Student: The target is an Mss4-like protein from Trichosporon asahii var. asahii: MEGYSQADILAALQRQSAAPPPPAKQYKDLDQTDLHDGSENKVNTRKLYCPREGCRAVIVQPGTCELIEAKPDLLPREDGSPFAPTEGAYWVVRGGPMAFDNIGYSRAAPEPLHPDTPGNSDGAKHKFLICAECDLGPLGWAYDAPGGKGESYLAADRLKYSHP

The starting design is an 84-residue minibinder: SRSIEEVFEEFIEVLKEKGLYTPEIVKEAIILFAYLKRKGKERQSTWLLEVAKFAESPEELLGNLLMLKVKMGVTPEEAEEILR

Here is the predicted structure of the unmutated complex.
């Protein structure tokens, strides 16, 4: 598949010149009718932001990812982290690294993920996702796959959300 | 953590392994990596590496790198300064 067209690039330029991001909503303040389109795929209807107040980088645009349920507490927390254990709601991001508007990747993680982690297969290698603007993380994880076809996952409670 | 220079070396190695090592792609990669170094946003270089691993053709990668310039906010003026 070819990359982005000239029209896609021009549209992205126009978005980049938009006004500063508006105030964001916290995950705990939203219900499912506020998060996704109600379809079977549960596609996000809001921008997903880095949760750091001074950063607010856009991680993905509306229409980019799908909400799933899985086990809670699937991501590590470092000492002093602002994050609670994850609550079991995760966004599946398909389409590889270009699906993001801003993202960073850790080194390949030395320890395997819990076997019940979404998308995990025996022997899968993964990296953690961070906000590339401010380094806050882990926001989620991504699997290494040949050709970059692995899926990425973002913890819903580790993000903030745009107004509709 | 990996330095941006180490990430760039990995990026170039990935291009050569995948048959994506063209002058146009290398030019855009130099702009992006140098921009990130100048802005102190070296961690974003890991995104560039994964984009290279994702791409399956030179046309795809070039378009993705041009889009990344937009996403990262590289101005035409900054691109010219880097190439000089």
């Amino acid at each position: 598949m070819e990359g982005y067209s000239q029209a896609d690039i021009l549209a992205a330029l126009q978005r980049q010149s938009a006004a500063p991001p508006p105030p964001a909503k916290q995950y705990k303040d939203l219900d499912q009718t506020d998060l996704h389109d109600g379809s079977e795929n549960k596609v996000n209807t809001r921008k997903l932001y880095c949760p750091r107040e001074g950063c607010r980088a856009v991680i993905v645009q509306p229409g980019t990812c799908e909400l799933i349920e899985a086990k809670p507490d699937l991501l590590p927390r470092e000492d002093g982290s602002p994050f609670a254990p994850t609550e079991g709601a995760y966004w599946v991001v398909r389409g590889g690294p270009m699906a993001f508007d801003n993202i960073g990747y850790s080194r390949a993680a030395p320890e395997p993920l819990h076997p019940d982690t979404p998308g995990n297969s025996d022997g899968a290698k993964h990296k953690f996702l961070i906000c590339a603007e401010c380094d806050l993380g882990p926001l989620g994880w991504a699997y290494d796959a040949p050709g970059g076809k692995g899926e990425s996952y973002l913890a819903a409670d580790r993000l903030k959300y745009s107004h509709p | 953590s990996r330095s941006i220079e180490e990430v760039f070396e990995e990026f170039i190695e990935v291009l050569k392994e995948k048959g994506l090592y063209t002058p146009e792609i290398v030019k855009e990669a130099i702009i992006l990596f140098a921009y990130l170094k100048r802005k102190g946003k070296e961690r974003q270089s890991t995104w560039l590496l994964e984009v290279a691993k994702f791409a399956e053709s030179p046309e795809e990668l070039l378009g993705n790198l041009l889009m990344l310039k937009v996403k990262m906010g590289v101005t035409p003026e900054e691109a010219e300064e880097i190439l000089r």

How does it sit?

Tutor: Its third helix lays W47, V51 and F54 around target P97, while E50 pairs with target K127. Its fourth helix covers target M98 and the target's N-terminal helix. Every structure and binding effect here is a computational call, not a measurement.

Student: Binder R2 lies against target R107, W47 spans target P97, F100 to I103 and Y105, and E50 has that salt bridge. Would you call R2E+W47L+E50Y a stronger or weaker binder?

Tutor: Weaker, by prediction. The pose shifts. Binder E2 still touches target R107 and Y50 hydrogen-bonds to target D144, but L47 retains only target P97 and Y105. Losing tryptophan's reach and the K127 pairing may outweigh the relief of charge repulsion.

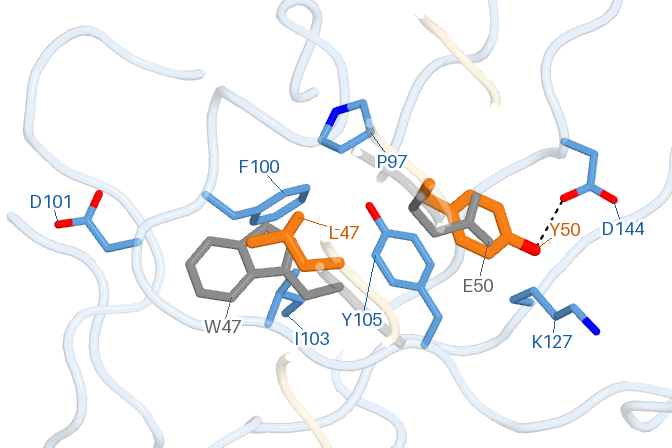
W47L+E50Y near target P97, Y105, K127 and D144, with old side chains gray, new ones orange and target residues blue. The close-ups each come from a single predicted structure, whose polar contacts are dashed; the description keeps to bonds found in a majority of the models.

Student: Binder E59 grazes target E2 and G3, and L66 grazes target I9. Does E59L+L66I hold the target more firmly than the parent sequence?

Tutor: No, about as firmly in the model, so the parent stays. Neither replacement makes lasting contact, suggesting these side chains are peripheral.

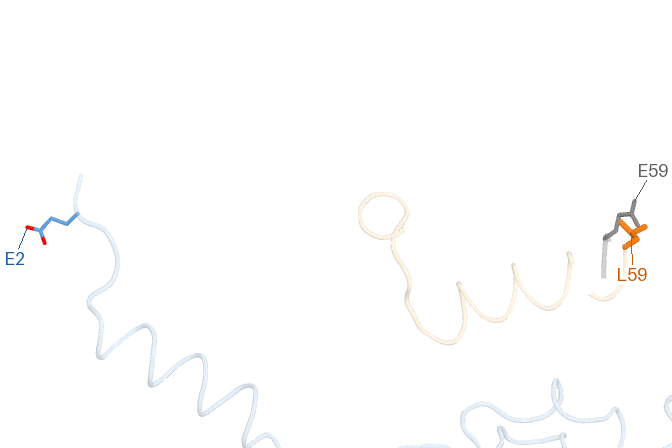
E59L near target E2.

Student: Binder T46 hydrogen-bonds to target Y105's backbone, F54 covers target G95 to P97, and E56 has no steady partner. How does T46S+F54M+E56N affect the bound state?

Tutor: It is predicted to be destabilised. Serine keeps the hydrogen bond and asparagine brushes target G147. Methionine reaches target G148 but leaves G95 and G96, whose exposed backbone may prefer a broad, flat ring.

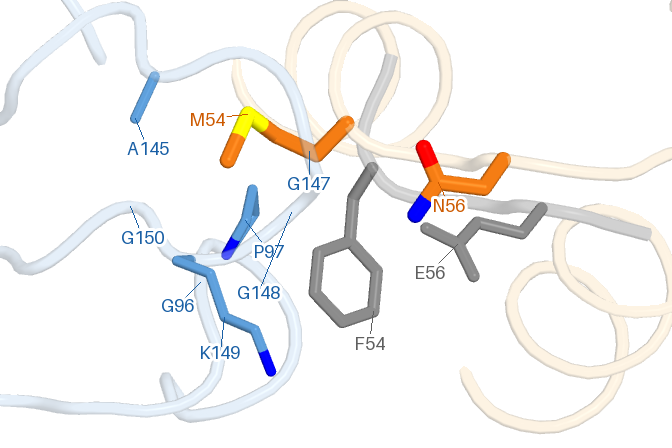
F54M+E56N near target G96, P97, G147 and G148.

Student: Binder R43 rests on target I130, V51 on target P97 and M98, and V70 on target A12 and L13. Does R43V+V51Y+V70I improve complementarity?

Tutor: No, predicted binding worsens greatly, and no reliable pose emerges. Tyrosine may overfill valine's space, but the mutations cannot be separated.

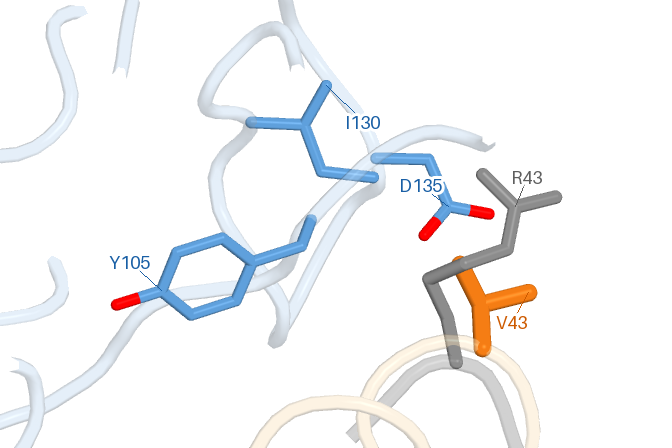
R43V laid onto the parent's pose, near target Y105, I130 and D135.

Student: Binder E50 pairs with target K127, M67 nestles among target Y4, I9 and M98, and K71 bonds to target F100 and D101. Is E50I+M67L+K71Y stronger or weaker?

Tutor: Much weaker, according to the model, which cannot place it confidently. Removing both salt bridges while reshaping a hydrophobic contact may be too much at once.

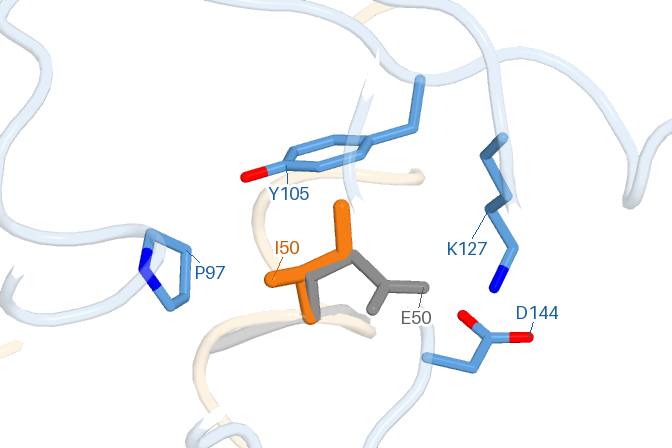
E50I overlaid on the parent's pose, near target P97, Y105 and K127.

Student: Binder R43 touches target I130, V51 touches target P97 and M98, and K53 sits near the like-charged target K127. I'm curious whether R43H+V51D+K53R binds more firmly.

Tutor: No, far less firmly by prediction, with no trustworthy pose. One plausible cost is pressing aspartate's charge against nonpolar proline and methionine.

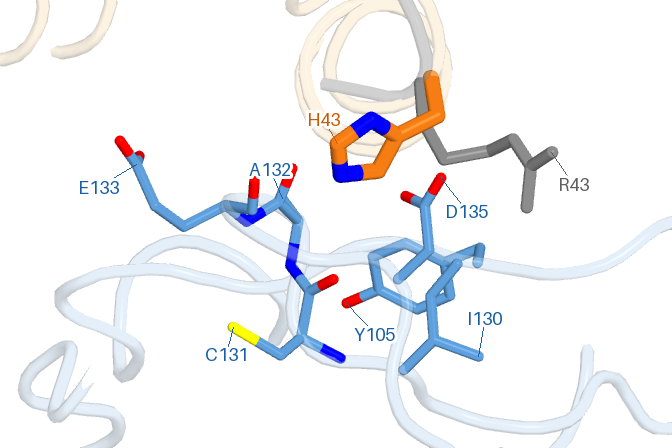
R43H laid onto the parent's pose, near target I130, E133 and D135.

Student: Binder F54 covers target G95 to P97, while K71 engages target F100 and D101. How would you characterise the impact of F54V+K71R?

Tutor: The modelled complex is strongly destabilised, and the pose moves. Arginine hydrogen-bonds to the backbone of target M98 and F100 but lacks the salt bridge. Valine touches target P97 and G148, leaving G95 and G96 uncovered, which probably contributes.

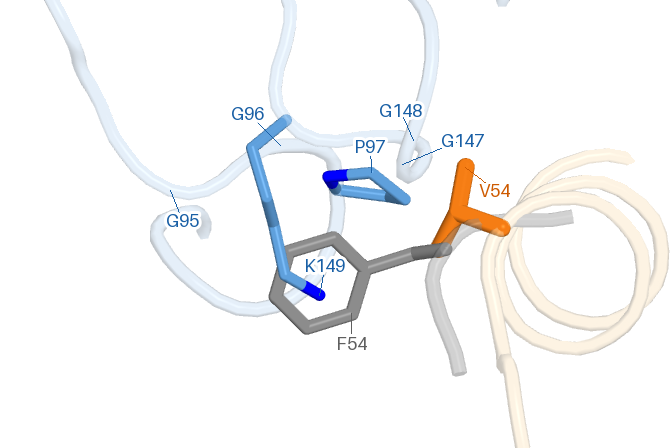
F54V near target G95, G96, P97 and G148.

Student: Binder E56 has no regular contact, and N64 leans on target M98. Does E56Y+N64I improve the fit?

Tutor: No, computed binding worsens sharply. The placement is too uncertain for contacts to explain why.

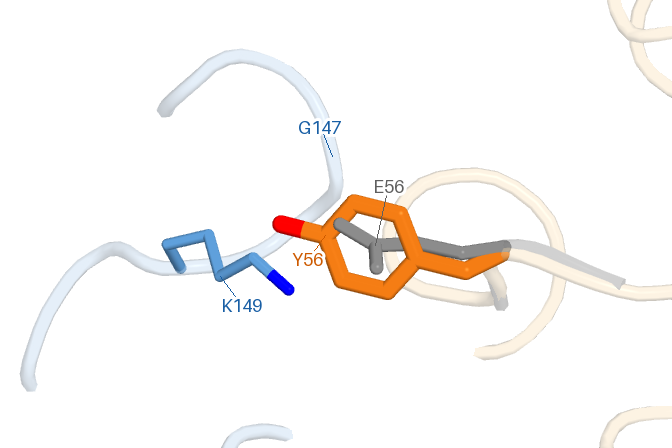
E56Y overlaid on the parent's pose, near target G147 and K149.

Student: Binder Q44 touches target A132 and hydrogen-bonds to E133, T46 bonds to target Y105, and M72 has no steady partner. Would Q44V+T46R+M72N be stronger or weaker?

Tutor: Far weaker, as modelled. Valine keeps only target A132, and asparagine remains unengaged. Arginine loses the backbone bond and brings positive charge near target K127, both likely penalties. Binder R2 also leaves target R107.

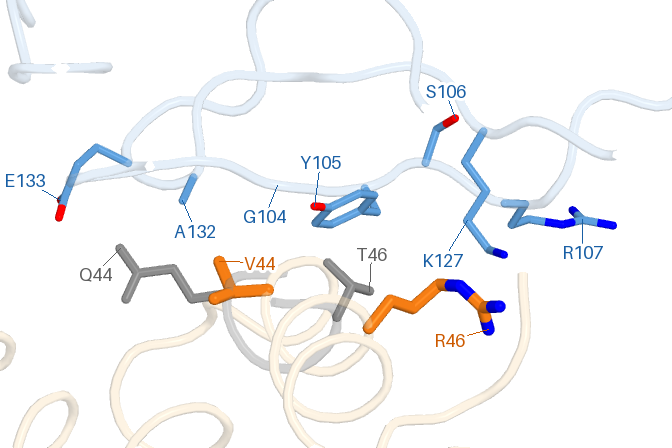
Q44V+T46R near target Y105, K127, A132 and E133.

Student: Binder W47 bonds to target P97's backbone and lies along the following loop, F54 covers target G95 to P97, and N64 touches target M98. Does W47R+F54W+N64D hold the target more firmly?

Tutor: Yes, more firmly by prediction, and this mutant becomes the parent sequence. R47 hydrogen-bonds to the backbone of target P97, F100 and D101; arginine's several donors suit a loop's exposed carbonyls. W54 keeps phenylalanine's contacts and extends to target G148, K149 and G150, while D64 stays on target M98. Binder E10 gains a salt bridge to target R107, though K71 loses its bonds to target F100 and D101. The backbone bonds and wider ring plausibly help, but no mutation is tested alone.

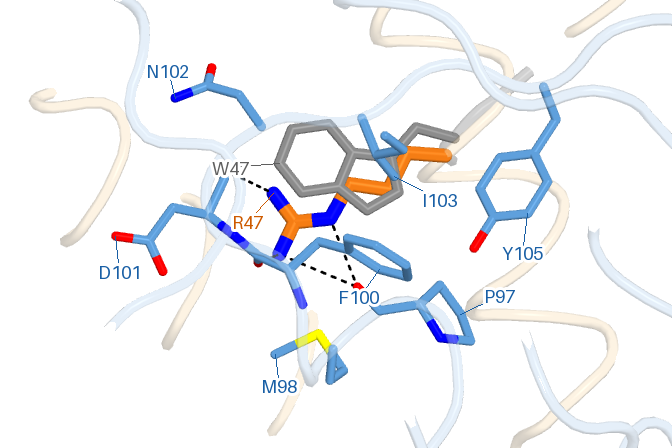
W47R near target P97, F100, D101 and Y105.

Student: With binder R47 and W54 so placed, and V51 on target P97 and M98, what does R47M+V51M+W54H do to the bound state?

Tutor: It is greatly destabilised in the prediction. M51 keeps valine's partners, but M47 touches only target P97. H54 bonds to target G148's backbone yet uncovers G95 and G96. Losing arginine's hydrogen bonds and the larger ring is the likely cost.

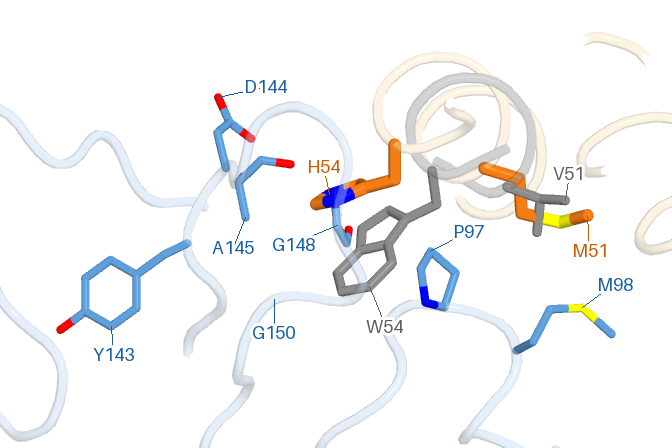
V51M+W54H near target P97, M98 and G148.

Student: Binder E10 pairs with target R107, Q44 touches target A132, and K53 neighbours target K127. Does E10D+Q44R+K53E improve complementarity?

Tutor: No, predicted binding worsens, despite new salt bridges from R44 to target E133 and from E53 to target K127. The shorter D10 loses its partner, and E53 approaches the negative target D144, perhaps outweighing those gains.

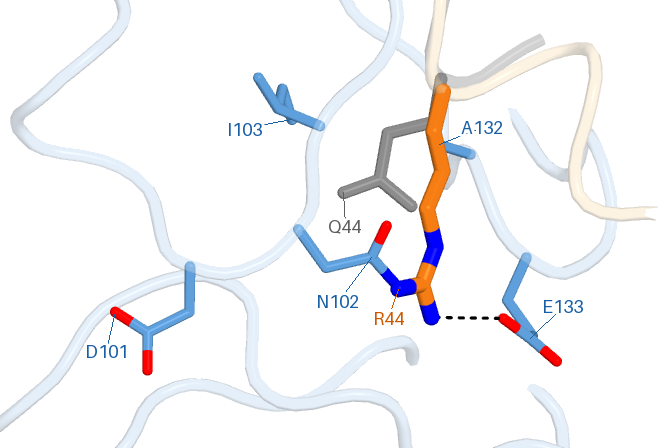
Q44R near target N102, A132 and E133.

Student: Binder I30, in the second helix, makes no lasting target contact, and Q44 rests on target A132. Would you call I30K+Q44M stronger or weaker?

Tutor: Stronger, as computed, so it becomes the parent sequence. M44 touches both target N102 and A132, suggesting that a flexible, nonpolar chain fits between them. K30 stays clear of the target, though an indirect contribution remains possible.

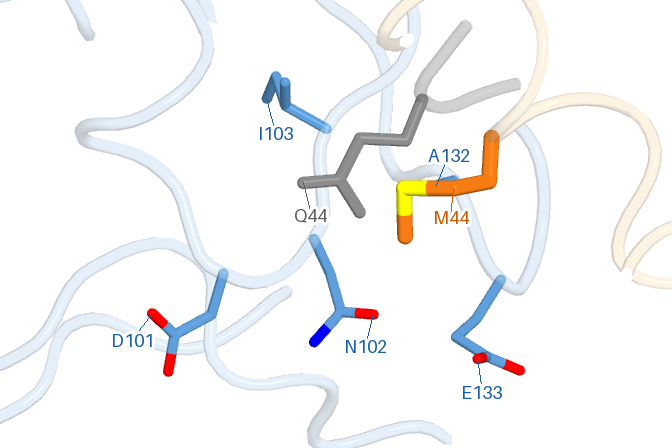
Q44M near target N102, A132 and E133.

Student: Binder E50 pairs with target K127, E60 now pairs with target K149, and K71 touches target A12. Does E50A+E60L+K71I leave the target more firmly bound?

Tutor: No, much less firmly in the model, without a dependable pose. Removing the acidic partners of both target lysines is a plausible cause.

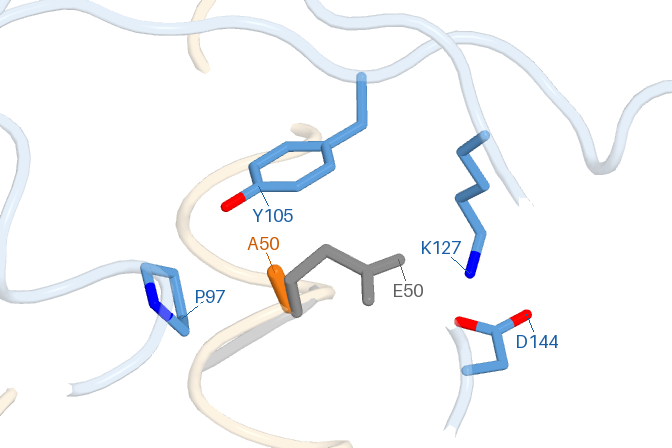
E50A laid onto the parent's pose, near target Y105, K127 and D144.

Student: Binder M44 touches target N102 and A132, and W54 covers target G95 to P97 and K149. How would you characterise the impact of M44A+W54L?

Tutor: The bound state is predicted to be destabilised. Alanine only skims target I103 and A132, leucine keeps just target P97, and binder E56 loses its salt bridge to target K149. Both smaller side chains probably leave useful surface uncovered.

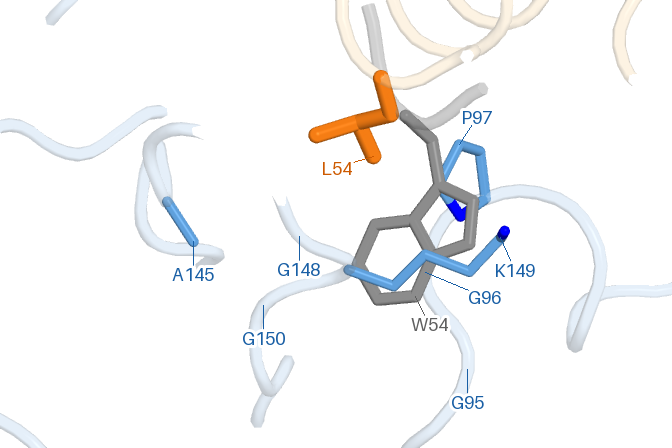
W54L near target G95, G96, P97 and K149.

Student: Which design comes out best?

Tutor: The one carrying I30K+Q44M+W47R+F54W+N64D, predicted to bind far better than the start, with a confidently modelled interface: SRSIEEVFEEFIEVLKEKGLYTPEIVKEAKILFAYLKRKGKERMSTRLLEVAKWAESPEELLGDLLMLKVKMGVTPEEAEEILR

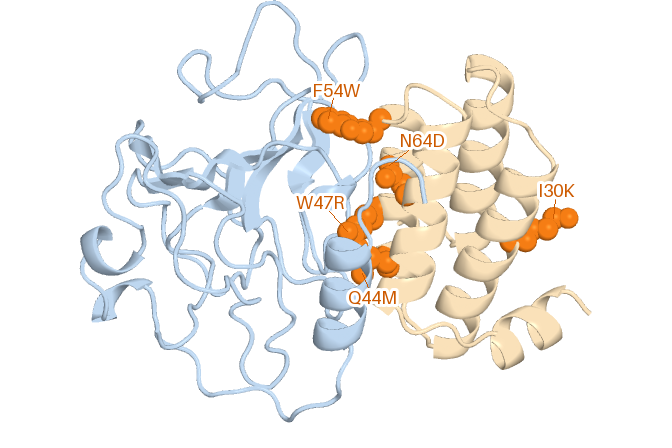
The final complex, with the target pale blue, the binder pale orange and side chains that differ from the start as orange spheres.

Student: What does this target want from a binder?

Tutor: The predictions favor arginine at binder position 47 to bond with the backbone of target P97, F100 and D101, a broad aromatic at 54 over target G95 to P97, and methionine at 44 between target N102 and A132. The best design also keeps a small hydroxyl side chain at 46 for target Y105, and nonpolar V51, M67 and L68 around target M98. Binder D64 hydrogen-bonds to target Y4, while glutamates at 10, 50, 56 and 60 meet target R107, K127 and K149.

The predictions argue against shrinking binder position 54, putting leucine or methionine at 47, adding bulk or charge at 51, placing arginine at 46, or removing the acid at 50. Because the mutations come in groups, each of these preferences is an inference.